Our target is a B30.2/SPRY domain-containing protein from cartilaginous fish, possibly just one domain of it: MCTLSRSYLVPVSLTLDPNTAHHSLVLSEDLTSVSINTKKTLLLLNNPERFDQHPCVLCSEGFTWGKHYWEVEVGNKTDWDVGVTRESANRKGKLKLQPQKGYWAVGLTNGDTYNARQYSVIRTPSVKPTTIGVYLDYEGGLVSFYNADDMSVLYMHSGTFTEKLIPFMCTGSYSDRNAAPLKLRHLKL

Our starting binder is a nanobody: QVQLQESGGGLVQAGGSLRLSCAASGSILIILIMGWYRQAPGKLRELVAAINSRGKTNYADSVKGRFTISRDNAKNTVYLQMNSLKAEDTAVYYCNAYALTLVGLAEYWGQGTQVTVSS

In silico complex, binder last:
Amino acid sequence: MCTLSRSYLVPVSLTLDPNTAHHSLVLSEDLTSVSINTKKTLLLLNNPERFDQHPCVLCSEGFTWGKHYWEVEVGNKTDWDVGVTRESANRKGKLKLQPQKGYWAVGLTNGDTYNARQYSVIRTPSVKPTTIGVYLDYEGGLVSFYNADDMSVLYMHSGTFTEKLIPFMCTGSYSDRNAAPLKLRHLKL
Amino acid sequence: QVQLQESGGGLVQAGGSLRLSCAASGSILIILIMGWYRQAPGKLRELVAAINSRGKTNYADSVKGRFTISRDNAKNTVYLQMNSLKAEDTAVYYCNAYALTLVGLAEYWGQGTQVTVSS
Repeated sequence: MCTLSRSYLVPVSLTLDPNTAHHSLVLSEDLTSVSINTKKTLLLLNNPERFDQHPCVLCSEGFTWGKHYWEVEVGNKTDWDVGVTRESANRKGKLKLQPQKGYWAVGLTNGDTYNARQYSVIRTPSVKPTTIGVYLDYEGGLVSFYNADDMSVLYMHSGTFTEKLIPFMCTGSYSDRNAAPLKLRHLKL
Repeated sequence: QVQLQESGGGLVQAGGSLRLSCAASGSILIILIMGWYRQAPGKLRELVAAINSRGKTNYADSVKGRFTISRDNAKNTVYLQMNSLKAEDTAVYYCNAYALTLVGLAEYWGQGTQVTVSS
């Protein structure tokens, strides 16, 4: 069995990269879960790869070819974003999570407004997602987003990919209703 | 690439039970969700029950408490235990799956199995 075939066709265990995490984010020890801390801000270096205003973090893994699928548990959070970004994308200052800026994402705002950023509000899903599935077809130029509870399509981004694409997520701003973590999920079955 | 094979349909009296099975075969990397839809004559196909890779289940309101979906990961097989059957449950039952294969992520359907509940 070829290592390349397995990494191309079976989702590998994704982990979060602490060096990219906004300073208000708290990562779990196994690097699969992230939440926002409202009581303390960790004193971290403002290295070039770190998000400094948006509460976002990248995965350590990225893709330059192939088809990939992973899941992010969003639970009952009122605000979040999930998607992929190109390696060279800007991470400093206020971000526009748009394809023109190297971001392909969907998100939730205020508990009720699903959006794909560039392409206006997504129609509200009939079943509220608790887990988001992300499918990348690198050669096909497609990033698709699903409600992983029923595999209904939330949105499909088209693009032309020429750089490494890295999974990312943003917790949204802290509130009492938005304190729960985002979690990377390993597929079972 | 992926084939879904249903079995276990048939004729049963009202109040009886049937167990449907659906086995997925082919070059499958991961099955993300499997489940059952049904279609009665003159009606639209409707979800009956589904189970995802994490074991989370979803049931149509009309079957809650009577039907149970389960999954055998080793065999890529889903089961629908149908109890307390009613005439209204008469339909063709279709297996459905979303699976990742070498070609990508796609939705697959079985050919259907007839369930007839006599009153």

The site combines strands carrying the target's Tyr69, Tyr135, Tyr146 and Met151 with loops around Leu9, Asp149 and Leu187. The nanobody, numbered sequentially rather than by an antibody scheme, meets it with all three binding loops: mostly greasy residues from CDR1 and CDR3, and positive charges from CDR2. Every structure and outcome we discuss is computed, not measured. We compare each variant with the baseline, the best design so far.

## Position 56

If K56E is tested, it should come out far behind the baseline. In CDR2, Lys56 forms a salt bridge with the target's Asp149. Glutamate would put negative charge beside negative charge, which probably explains why the variant finds no reliable binding position.

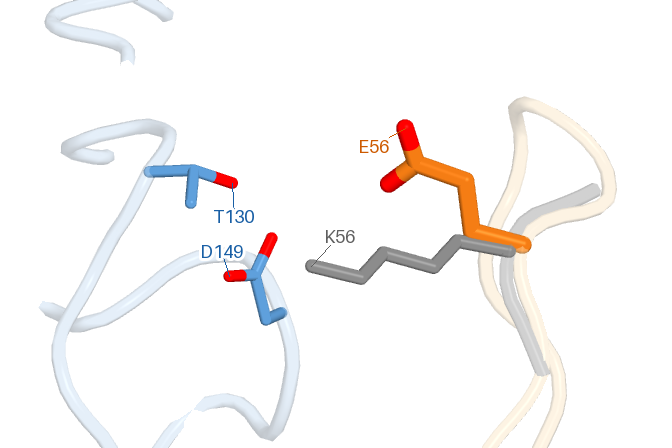
K56E near the target's Thr130 and Asp149, with the variant laid onto the earlier pose, the old side chain gray, the new one orange and target residues blue. In every panel, a dashed line is a polar contact in that particular model; the text goes by what most predictions agree on, which may be fewer bonds.

## Positions 29 and 104

If we introduce L29V/G104Q, we expect looser binding. Leu29 in CDR1 rests against the target's Leu9, which the shorter valine only grazes. In CDR3, glutamine at 104 hardly reaches the target, much like the glycine before it. Lost hydrophobic contact may matter, but we cannot separate the replacements.

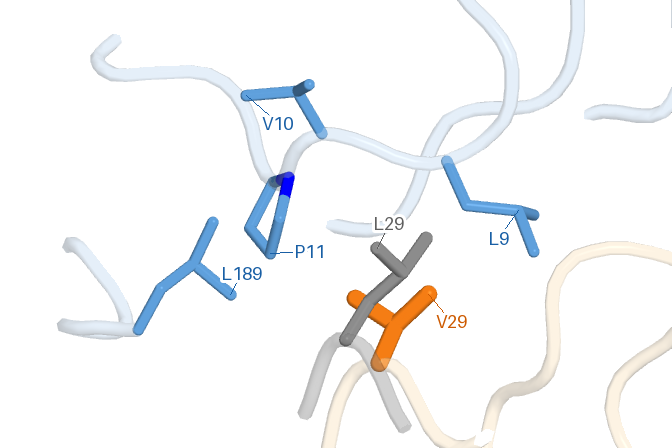
L29V beside the target's Leu9, Val10, Pro11 and Leu189.

## Positions 52 and 54

We annotate N52G/R54L as strongly affinity-reducing, by prediction. In CDR2, Asn52 brushes the target's Ala148 and Asp149, while Arg54 pairs with Glu73 and lies against the like-charged Arg185. Both polar side chains go, and no dependable pose remains. Either replacement could be responsible.

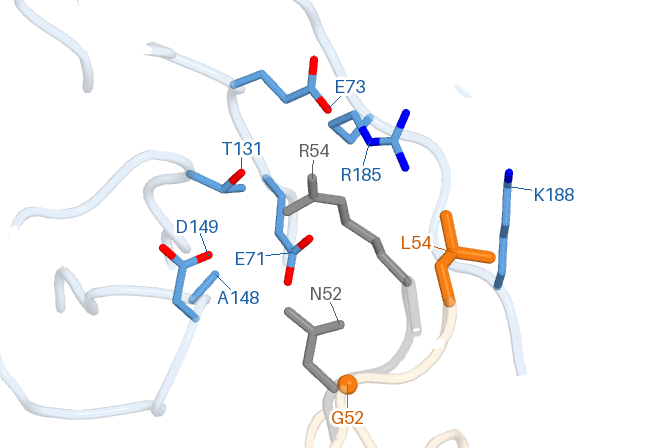
N52G/R54L laid onto the earlier pose, near the target's Glu73, Ala148, Asp149 and Arg185.

## Positions 29 and 104 again

For L29P/G104S, the model expects binding to fall. Proline gives up Leu29's contact with the target's Leu9, and serine only skims Tyr135. The binder's Leu100 gains contact with the target's Tyr69, apparently too little to compensate. Both replacements could also restrict their loops' shapes.

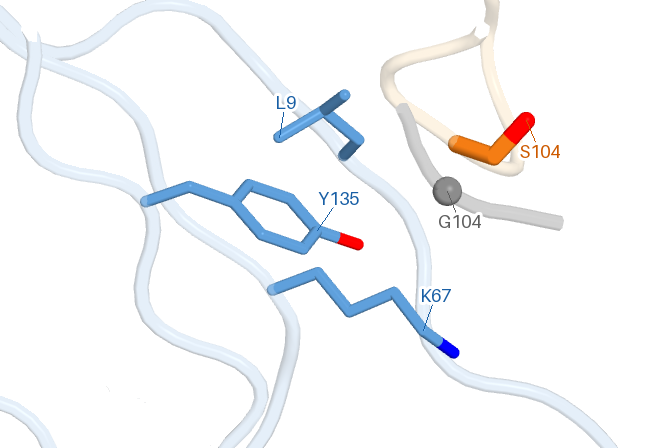
G104S with the target's Leu9, Lys67 and Tyr135.

## Positions 32 and 104

With L32N/G104A, the binder's predicted hold loosens sharply, and its placement becomes uncertain. Leu32 in CDR1 nestles against the target's Tyr69 and Met151. A polar amide seems a poor match for that greasy patch, although the alanine may contribute too.

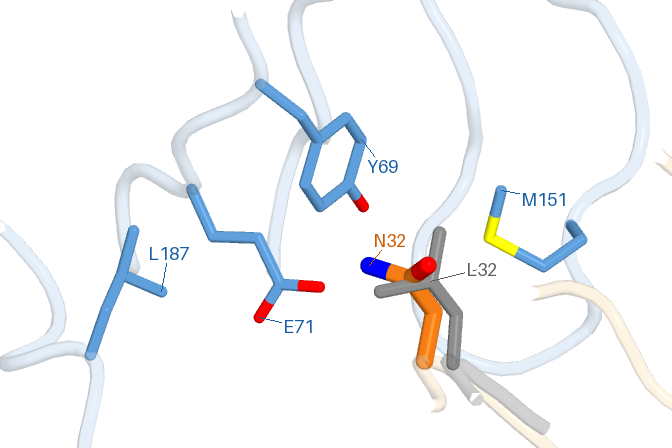
L32N beside the target's Tyr69, Glu71, Met151 and Leu187.

## Positions 29 and 52

If L29F/N52L is tested, it should trail the baseline badly. The model cannot settle on a pose. Phenylalanine may crowd the target's Leu9, or leucine may suit the polar surroundings of Asp149 less well than asparagine.

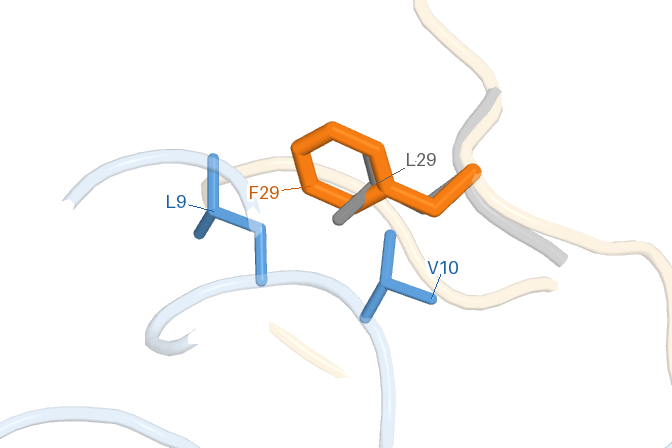
L29F laid onto the earlier pose, near the target's Leu9 and Val10.

## Position 105

If we introduce L105Y, we should see much looser binding. Leu105 in CDR3 sits among the target's Tyr135, Tyr146 and Met151. With tyrosine there, no convincing complex emerges, suggesting that a large, rigid ring does not fit this space.

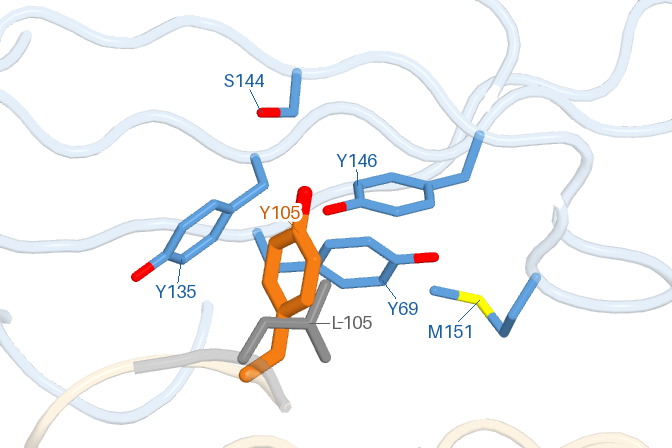
L105Y laid onto the earlier pose, among the target's Tyr69, Tyr135, Tyr146 and Met151.

## Positions 52 and 104

The computed verdict on N52L/G104A is that it reduces affinity. Here the nanobody docks differently. Residue 52 leaves the target's Ala148 and Asp149 to lie against Leu189, and residue 104 loses its faint contacts. Because the pose shifts, we learn little about either replacement locally.

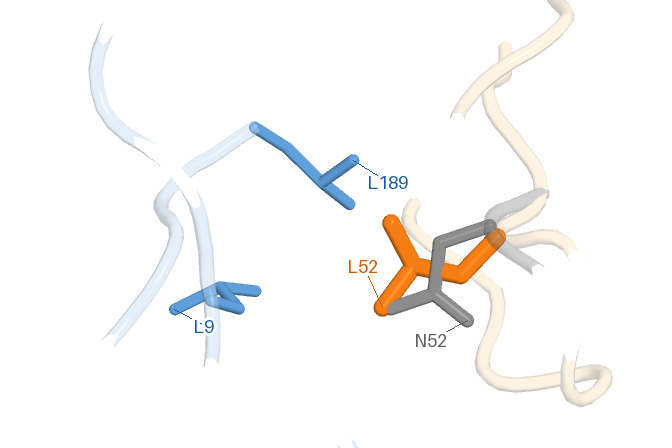
N52L near the target's Leu9 and Leu189, with the old binder laid onto the new pose.

## Position 30

For I30V, the model expects binding to hold about steady. This CDR1 residue still touches the target's Leu187, so the missing methyl group seems dispensable. Elsewhere, the binder's Leu102 gains contact with the target's Tyr8, and Leu105 trades its Met151 contact for a backbone hydrogen bond to Tyr135. We keep isoleucine.

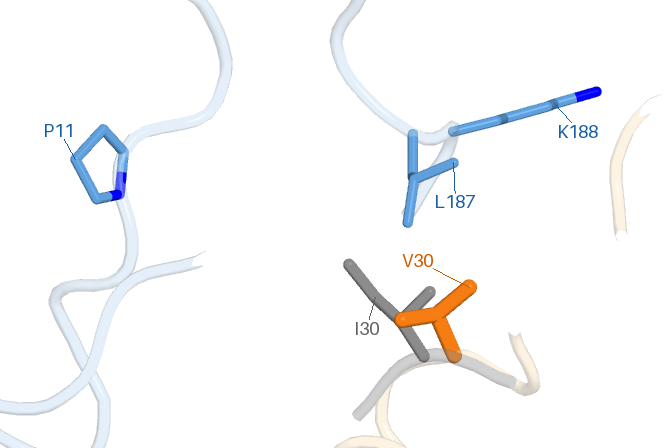
I30V with the target's Pro11, Leu187 and Lys188.

## Position 54

With R54Y, the predicted hold tightens. Tyrosine gives up the salt bridge to the target's Glu73, but still lies against Arg185, now without like-charge repulsion, and hydrogen-bonds to Asp149. The binder's Asn52 also gains a hydrogen bond to the target's Ala148 backbone, while Leu105 again swaps Met151 contact for a bond to Tyr135. A neutral ring with a hydroxyl seems to suit this mixed-charge patch. This variant becomes our baseline.

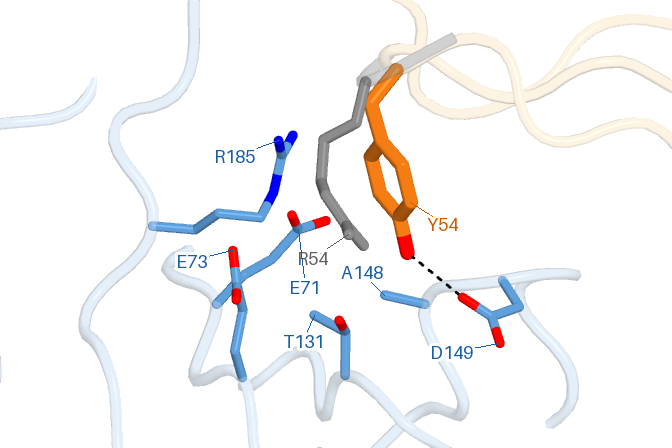
R54Y among the target's Glu73, Thr131, Ala148, Asp149 and Arg185.

## Position 105 again

If L105F is tested, it should finish well behind the new baseline. Phenylalanine touches the target's Tyr146 and Met151, but loses both leucine's packing against Tyr135 and its backbone hydrogen bond to that residue. As with tyrosine, we infer that the ring is the wrong shape.

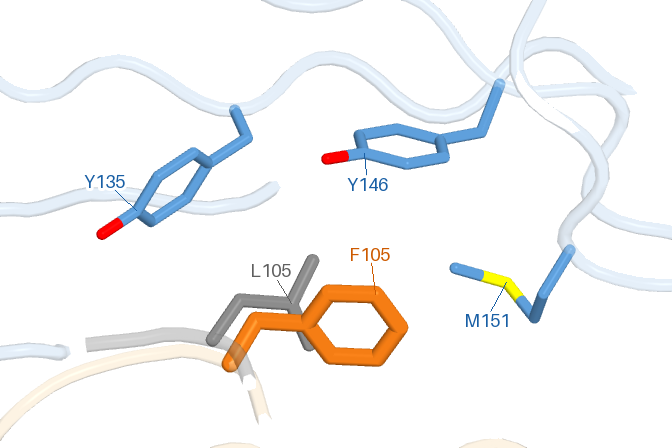
L105F beside the target's Tyr135, Tyr146 and Met151.

## Positions 33 and 57

If we introduce I33L/T57I, we expect tighter binding. In CDR1, leucine meets the target's Asp150 and Met151 just as isoleucine does, and residue 57 in CDR2 has no consistent target contact before or after. The contacts do not explain the gain. We carry both replacements forward.

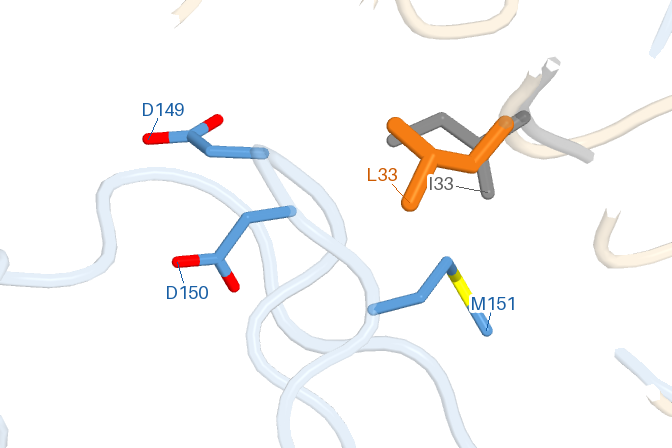
I33L with the target's Asp149, Asp150 and Met151.

## Positions 102 and 106

We annotate L102Y/A106G, both in CDR3, as predicted to enhance affinity. Tyr102 keeps leucine's contact with the target's Tyr8 and adds a backbone-to-backbone hydrogen bond with Leu9. The backbone of the binder's Val103 now bonds to the target's Lys67. Residue 106 stays off the interface, though glycine might let the loop settle differently, so the credit belongs to the pair. Both join the baseline.

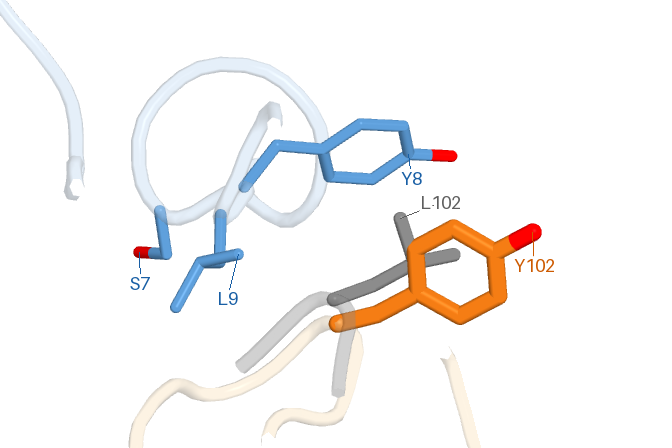
L102Y beside the target's Ser7, Tyr8 and Leu9.

## Positions 54 and 105

For Y54D/L105I, the model expects binding to fall steeply. Aspartate forms a salt bridge with the target's Arg185, but sits near the negative Glu73 and loses tyrosine's hydrogen bonds to Asp149. Ile105 keeps its hydrophobic neighbors and adds the target's Tyr69, yet loses the backbone bond to Tyr135. Hydrogen bonds from the binder's Asn52, Tyr102 and Val103 disappear too. The new contacts apparently cannot pay for that network.

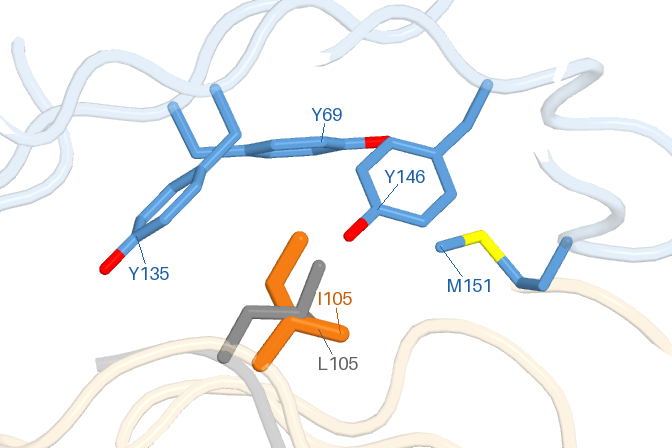
L105I among the target's Tyr69, Tyr135, Tyr146 and Met151.

## Positions 100 and 102

With L100F/Y102W, the modelled hold loosens. In CDR3, Phe100 keeps the target's Tyr69 and leaves Leu9 for Pro11, Lys67, His68 and Tyr135. Trp102 still meets the target's Tyr8, but the backbone bonds from residue 102 to Leu9 and from Val103 to Lys67 vanish. The larger rings may push the loop out of position.

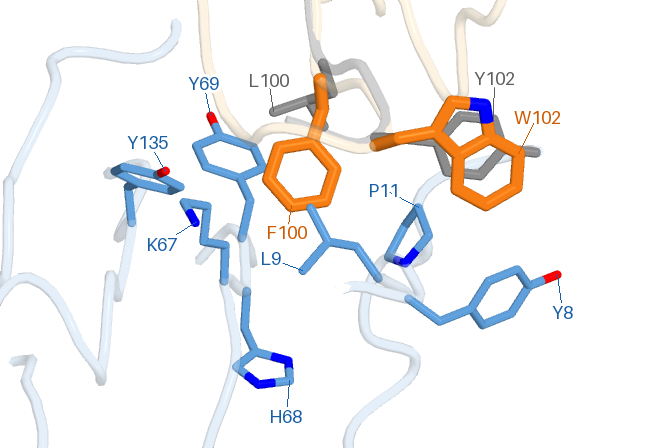
L100F/Y102W with the target's Tyr8, Leu9, Pro11, Lys67, Tyr69 and Tyr135.

## Positions 30 and 98

If I30L/Y98R is tested, it should come out roughly level with the baseline. Leu30 keeps the target's Leu187 and Leu189 but drops Lys188. In CDR3, Arg98 preserves tyrosine's contact with the target's Met151 and hydrogen-bonds to its backbone, while the binder's Leu105 loses touch with that methionine. Gains and losses may cancel, and we keep the baseline.

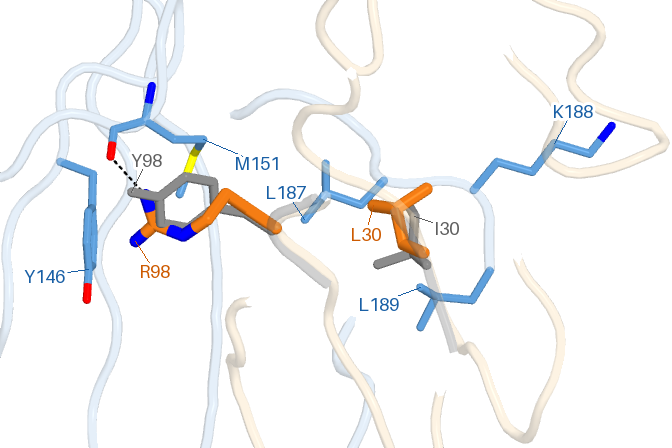
I30L/Y98R near the target's Tyr146, Met151, Leu187, Lys188 and Leu189.

## The resulting design

Our best design carries I33L/R54Y/T57I/L102Y/A106G and is predicted to bind far better than the start, with a confidently modelled interface: QVQLQESGGGLVQAGGSLRLSCAASGSILIILLMGWYRQAPGKLRELVAAINSYGKINYADSVKGRFTISRDNAKNTVYLQMNSLKAEDTAVYYCNAYALTYVGLGEYWGQGTQVTVSS

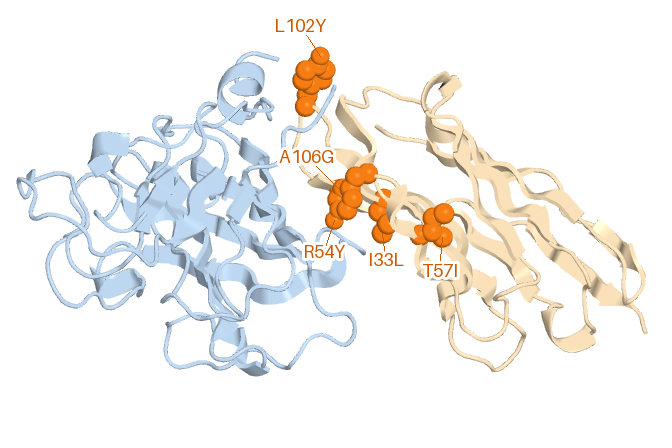
The whole final complex, with the target pale blue, the binder pale orange and the side chains that differ from the start as orange spheres.

So what does this target want? The predictions favor aliphatic side chains against its hydrophobic center. The clearest case is the binder's Leu105, among the target's Tyr135, Tyr146 and Met151, where both aromatic replacements fare badly. Leucines at binder positions 29, 32, 33 and 100 belong to the favored design too, though that evidence comes from paired replacements. Position 30 tolerates other aliphatic residues.

Around the target's Asp149, the predictions favor a positive Lys56, a neutral, hydrogen-bonding Tyr54 and, less certainly, Asn52. In CDR3, they favor Tyr102 together with Gly106, with the loop's backbone bonded to the target's Leu9, Lys67 and Tyr135. They argue against acidic residues at 56 and probably 54, against rings at 105, and against extra bulk that costs those backbone hydrogen bonds.